# Substitutions in a minibinder against a Sel1 repeat protein

The target is a Sel1 repeat family protein from Gammaproteobacteria.

Target sequence: MRKHMLVALFCLFCSGLSHAAFEDGMAAYEKGDYASAYAEFLQAAQQGNVHAQGKLGALYLYGVGVAKDYIQAYAWLDLAAGQGDTAAEKFRDAVADQLTTQQLREAAVLAEDYYDQYVLPFKD

Starting binder sequence: QKKSNKSDKEIIKEVQKENEKIMKKIYKKYPPSSSSSFFDQLKLLLKAAKETLEKLLKEKRKKQ

Computed backbone of the complex, before any changes:
């Protein structure tokens, strides 16, 4: 079997897993299963899905499916905003208003760490 | 010395007020194009947040 074919099939499989987790998160959210929506969006976000990163940040901002956490919200929203999610940019700005200067510094450090883990590896 | 005696009902109300305030700030700065879509999104989000908080508070009491 050719190595190039196996690599291509593996890449398609991994890309499909991230998309499937996002779709499952949306379905769970629509039926009111917010804990499952959080778990699915977290999985997809950690696999580089920009839309899942934006959704996950909004869940932390309002405490949907997970306890409210403004530092987590900022970090995930900043990832999605930096990748062109304009809704995430709006939510990020709103959560920044809720943070002290020290908390904003902490959130920015976390965003940089998340960028290295969940954005950079999935860029071309 | 005494810990807060806020009921779960009071905690939920305060969190809902905070979420409404944040949402209103966003829509004031970035007005949506449709007011019906805005109210529907707000209602769903506030409901989802309330249900989550109720569940978390119930689980906290079970662990005691």
């Amino acid at each position: 079997m050719r190595k190039h074919m196996l690599v291509a099939l593996f890449c398609l499989f991994c890309s499909g897993l991230s998309h499937a987790a996002f779709e499952d998160g949306m379905a769970a959210y629509e039926k009111g299963d917010y804990a499952s929506a959080y778990a699915e969006f977290l999985q997809a976000a950690q696999q580089g899905n920009v839309h899942a990163q934006g959704k996950l940040g909004a869940l932390y901002l309002y405490g949907v499916g997970v306890a409210k956490d403004y530092i987590q919200a900022y970090a995930w929203l900043d990832l999605a905003a930096g990748q062109g999610d304009t809704a995430a940019e709006k939510f990020r700005d709103a959560v920044a208003d809720q943070l002290t200067t020290q908390q904003l510094r902490e959130a920015a450090v976390l965003a940089e760490d998340y960028y290295d883990q969940y954005v950079l590896p999935f860029k071309d | 010395q005494k810990k807060s005696n806020k009921s779960d009902k009071e905690i939920i109300k305060e969190v809902q007020k905070e979420n409404e305030k944040i949402m209103k700030k966003i829509y004031k700065k970035y007005p949506p194009s449709s007011s019906s879509s805005f109210f529907d999104q707000l209602k769903l989000l506030l409901k989802a947040a309330k249900e989550t908080l109720e569940k978390l508070l119930k689980e906290k009491r079970k662990k005691q």

All structures and binding effects described here are computed, not measured.

## Design 1

The starting binder is our template, and the substitution is I to T at position 22. In helix 1, I22 packs against target L61, Y62, Y70 and Q98. The change merits attention because it is predicted to impair binding. No reliable pose emerges. Threonine is smaller and more polar, so it probably fills this largely hydrophobic site poorly.

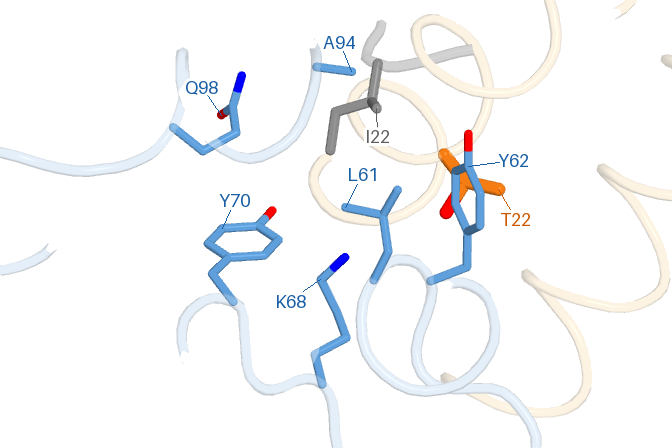
I to T at position 22, overlaid on the template's pose near L61, Y62, Y70 and Q98, with the old side chain gray, the new one orange and target residues blue. Only one of the repeated predictions is pictured each time, with dashes for its possible hydrogen bonds; only those that persist from model to model count as bonds in the text.

## Design 2

Next is Q to E at position 41, in helix 2. Q41 makes no steady contact with the target. With this substitution, predicted affinity increases, and the design becomes the template. E41 forms a salt bridge with target K55, a pairing that needs the new negative charge and plausibly explains the gain. Elsewhere, binder K29 gains a salt bridge to target D93, while binder L56 loses its packing on target A67.

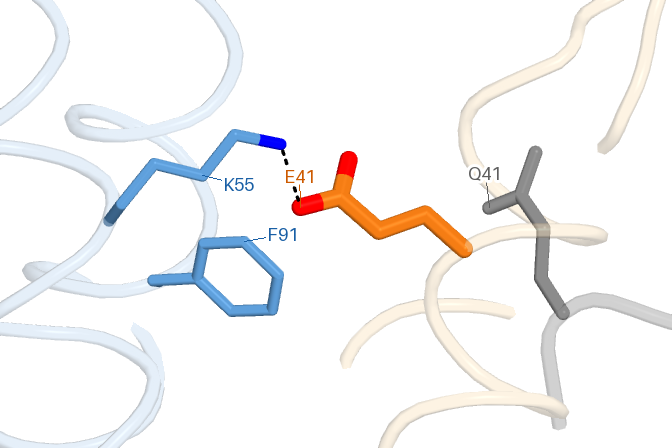
Q to E at position 41, with target K55 and F91.

## Design 3

Consider I to F at position 26, where the helix 1 isoleucine rests on target F91 and A94. This binder is expected to bind far less avidly than the template. Its placement on the target is uncertain; the rigid ring may be too bulky for the space.

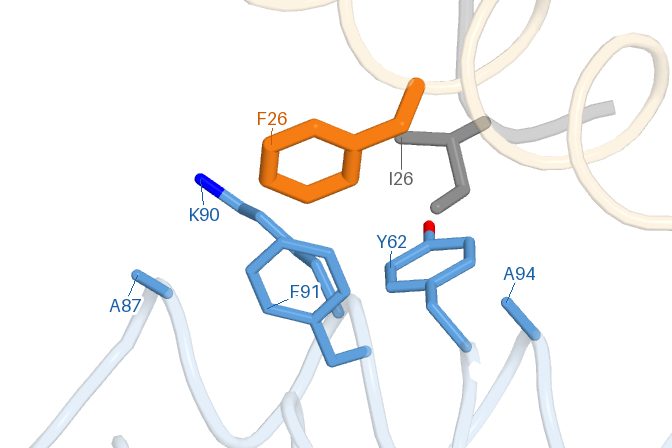
I to F at position 26, with target K90, F91 and A94.

## Design 4

E to L at position 41 replaces the partner of target K55. The result is worth noting: predicted binding is severely impaired. The model finds no dependable pose. Leucine cannot form the salt bridge, and it may put a hydrophobic group where a polar one is preferred.

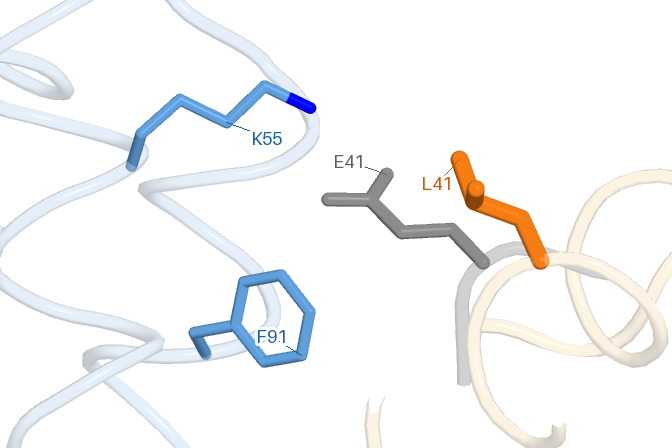
E to L at position 41, overlaid on the template's pose near target K55 and F91.

## Design 5

K to M at position 25 alters a helix 1 residue that only grazes target D97 and Q98. Predicted affinity stays about the same, and the template keeps K25. M25 does pack against D97, but a nonpolar contact with an acidic residue probably offers little.

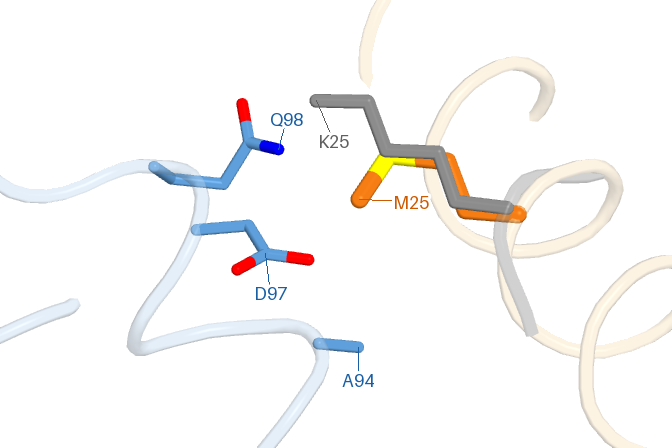
K to M at position 25, with target D97 and Q98.

## Design 6

Now take F to K at position 38. In helix 2, F38 lies against target A87, K90 and F91. The binder is predicted to bind much less avidly than the template, with no well-defined pose. Lysine likely fails to replace the ring's broad packing surface, and its charge may be repelled by K90.

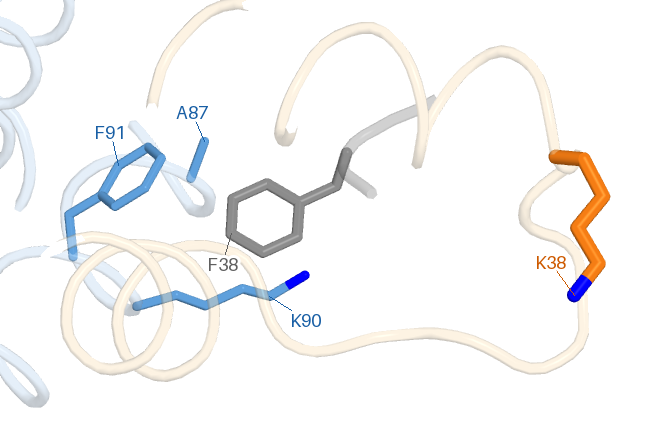
F to K at position 38, overlaid on the template's pose near target A87, K90 and F91.

## Design 7

E to A at position 41 trims the side chain that reaches target K55. This is instructive because modelled binding suffers greatly. No convincing pose is found. Alanine has neither the charge nor the length to engage K55, which probably contributes.

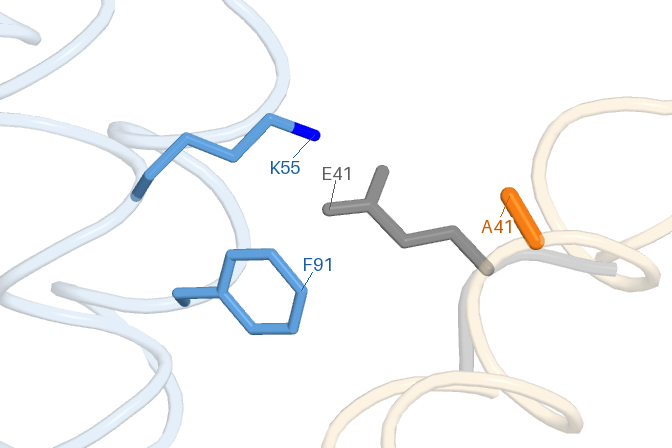
E to A at position 41, overlaid on the template's pose near target K55 and F91.

## Design 8

The substitution is N to S at position 19, in helix 1. N19 packs on target Y62 and hydrogen bonds to the Y62 backbone and to target K68. Affinity is expected to fall sharply, and the pose is uncertain. Serine is probably too short to span partners that an amide can serve as both donor and acceptor.

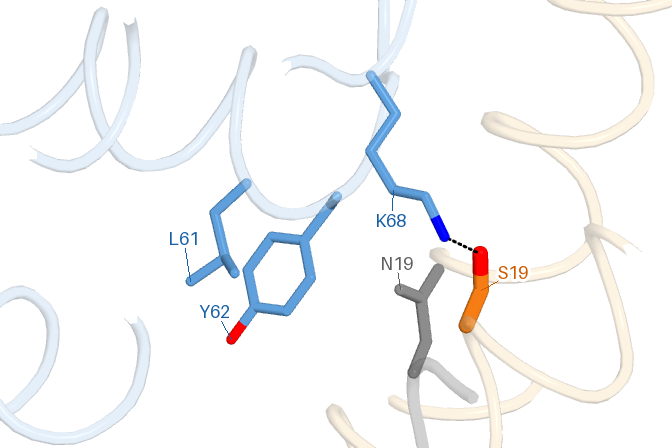
N to S at position 19, with target L61, Y62 and K68.

## Design 9

A to Q at position 49 lengthens a helix 2 residue that sits against target Y62. This binder should, by prediction, bind far less avidly than the template. It has no reliable placement, suggesting that the helix lies too close to the target to admit glutamine.

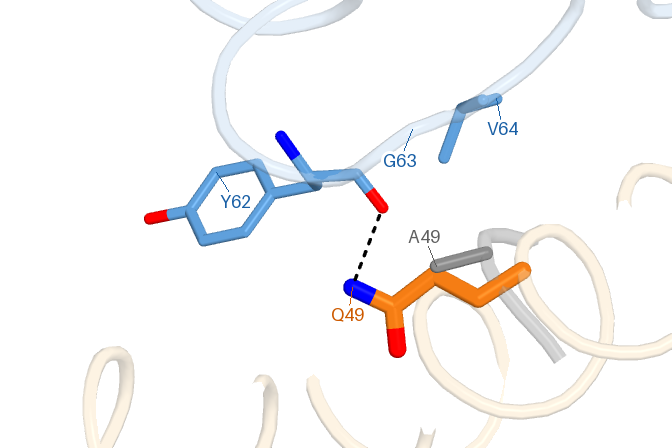
A to Q at position 49, with target Y62, G63 and V64.

## Design 10

E to R at position 41 reverses the charge paired with target K55. The predicted effect deserves a look: binding is badly impaired, with no trustworthy pose. Repulsion from K55 is plausible, but cannot explain the large losses with L and A. Since the original Q costs less than any of these, the site seems to prefer an acid and tolerate a neutral amide.

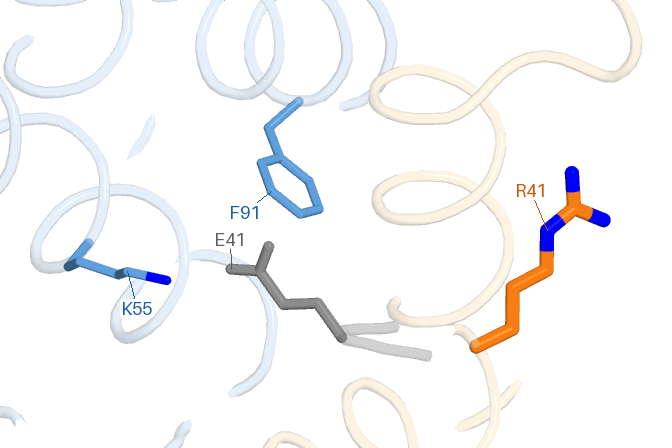
E to R at position 41, overlaid on the template's pose near target K55 and F91.

## Design 11

Next comes E to N at position 18, where the helix 1 glutamate hydrogen bonds to target Y70. Predicted affinity decreases. N18 still bonds to Y70, so the contacts do not explain the loss; glutamate's charge or reach may matter.

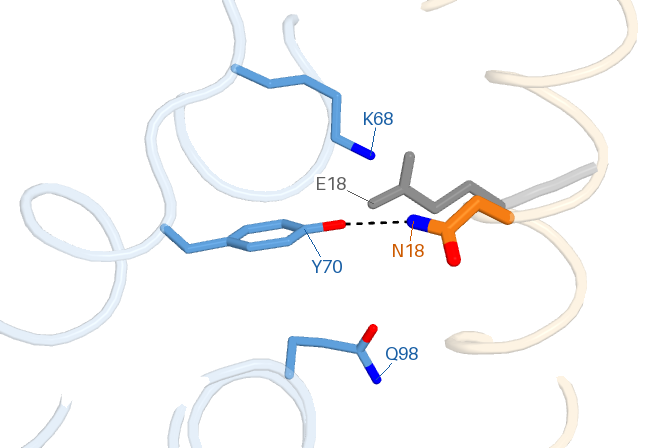
E to N at position 18, with target K68, Y70 and Q98.

## Design 12

E to M at position 18 puts a nonpolar chain in place of the same partner of target Y70. The binder is expected to bind less avidly than the template, and its pose is unresolved. Both N and M remove the negative charge, which may be useful near target K68.

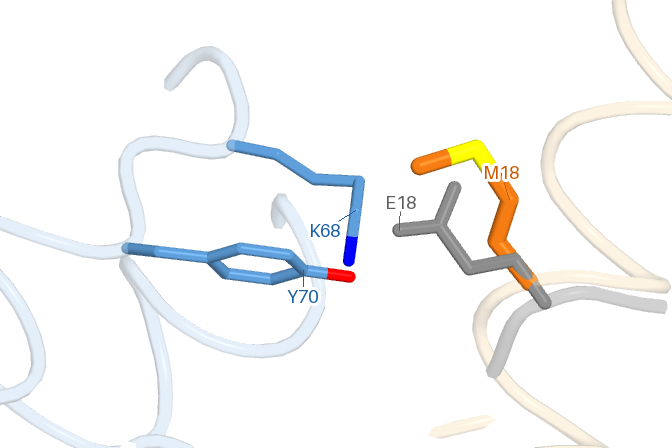
E to M at position 18, with target K68 and Y70.

## Design 13

A to I at position 48 enlarges a helix 2 residue nestled against target Y34 and V64. The change is informative because it weakens predicted binding. No firm pose is obtained. As at position 49, a larger side chain probably crowds a close fit.

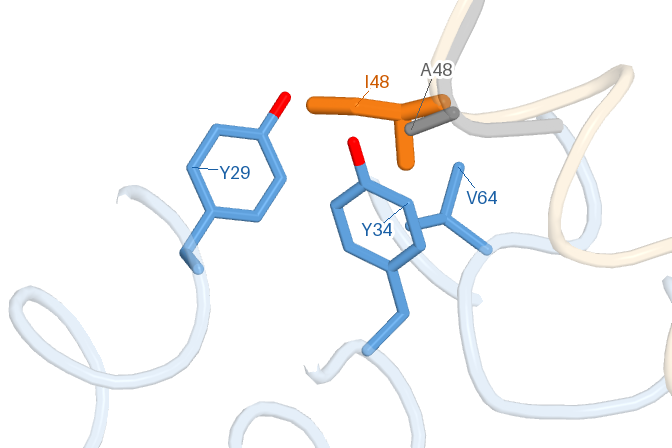
A to I at position 48, overlaid on the template's pose near target Y29, Y34 and V64.

## Design 14

Consider M to Y at position 23, a helix 1 residue that just brushes target Y62. Affinity is predicted to stay roughly where it is, and the template keeps M23. Y23 makes equally marginal contact, so the ring apparently adds nothing.

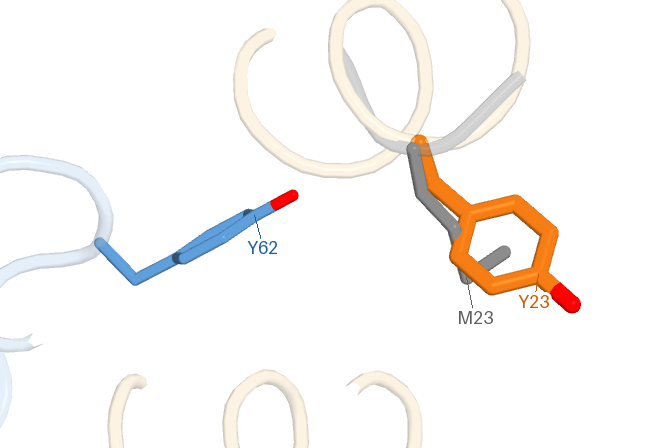
M to Y at position 23, with target Y62.

## Design 15

The substitution is L to Q at position 42. In helix 2, L42 packs against target Y62 and F91. This binder is predicted to bind far more avidly than the template, and takes its place. Q42 keeps the packing on F91 and hydrogen bonds to Y62. The likely advantage is that glutamine offers a nonpolar stem to one ring and a polar tip to the tyrosine.

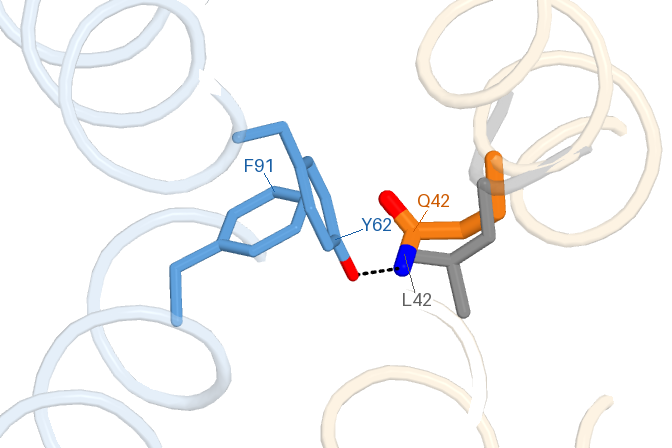
L to Q at position 42, with target Y62 and F91.

## Design 16

I to F at position 26 returns, now on the template carrying Q42. I26 again contacts target F91 and A94. The repeat is worth examining: predicted binding is impaired, though by less than in design 3. F26 packs on target K90 and F91, no longer on A94, and binder Y30 loses its hydrogen bond to target D93. The ring seems to fit only by disturbing its surroundings.

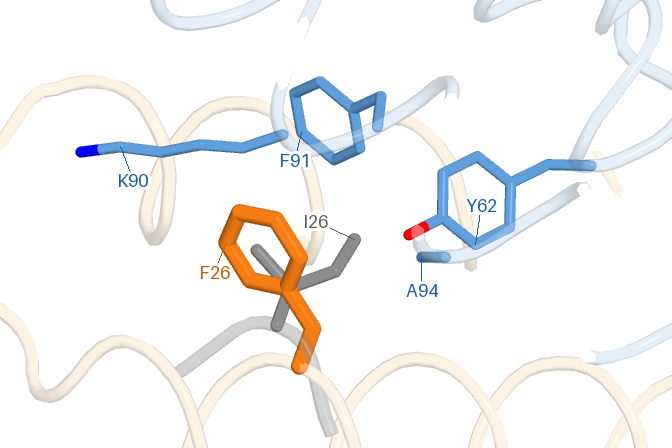
I to F at position 26, with target Y62, K90, F91 and A94.

## Design 17

M to K at position 23 places a charge where methionine scarcely reaches target Y62. Predicted affinity drops steeply, and no dependable pose remains. So faint a contact does not explain this. Because tyrosine was tolerated on the earlier template, the charge is a likelier cause than size, perhaps through disrupting the binder's own packing.

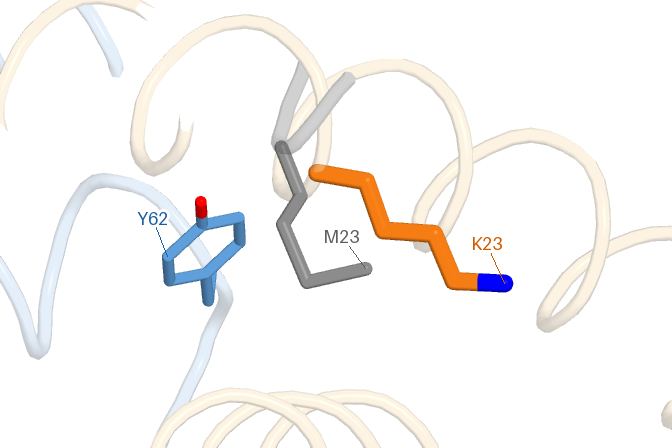
M to K at position 23, overlaid on the template's pose near target Y62.

## Design 18

L to M at position 56 changes a helix 2 residue that now only skims target A67. The binder is expected to bind more avidly than the template, and the substitution is kept. M56 packs against both V66 and A67 of the target. Its longer, flexible chain probably reaches this loop more easily.

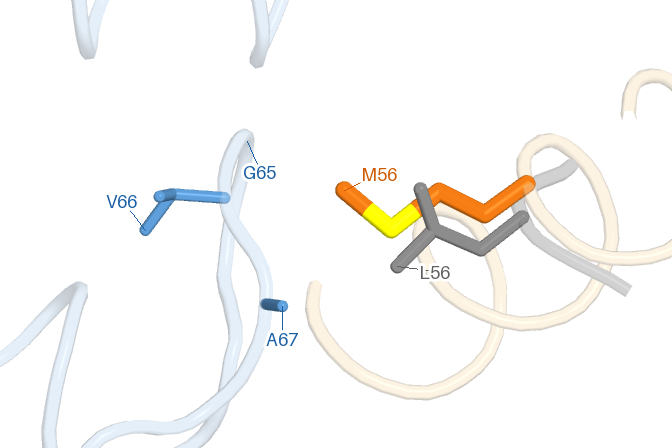
L to M at position 56, with target G65, V66 and A67.

## What the target wants from a binder

Design 18 is the best overall, combining E41, Q42 and M56. It is predicted to bind far better than the starting binder, and its interface is modelled with confidence.

Final binder sequence: QKKSNKSDKEIIKEVQKENEKIMKKIYKKYPPSSSSSFFDEQKLLLKAAKETLEKMLKEKRKKQ

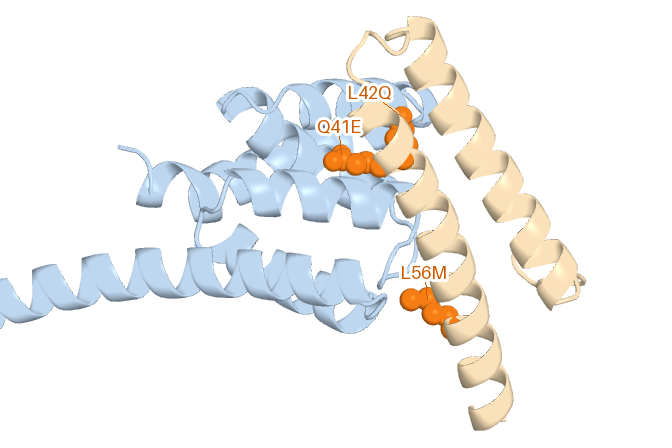
The final complex, with the target pale blue, the binder pale orange and side chains that differ from the start as orange spheres.

The predictions favor a binder built around target Y62, which is contacted by binder N19, I22, Q42, L45, L46 and A49. They favor hydrophobic packing from isoleucine at binder positions 22 and 26, phenylalanine at 38 against target F91, and methionine at 56 along the target loop. Small alanines suit positions 48 and 49.

Among polar residues, they favor amides at binder positions 19 and 42 for hydrogen bonding, and glutamate at 18 facing target Y70. Glutamate is also preferred at 41, although its salt bridge to target K55 is not a steady feature of the final model. Binder Y30, E51 and T52 also contact the target, but their preferences are untested.

The predictions argue against added bulk at binder positions 26, 48 and 49, shorter side chains at 19 and 22, lysine at 23 or 38, loss of the acid at 18, and nonpolar or positive residues at 41.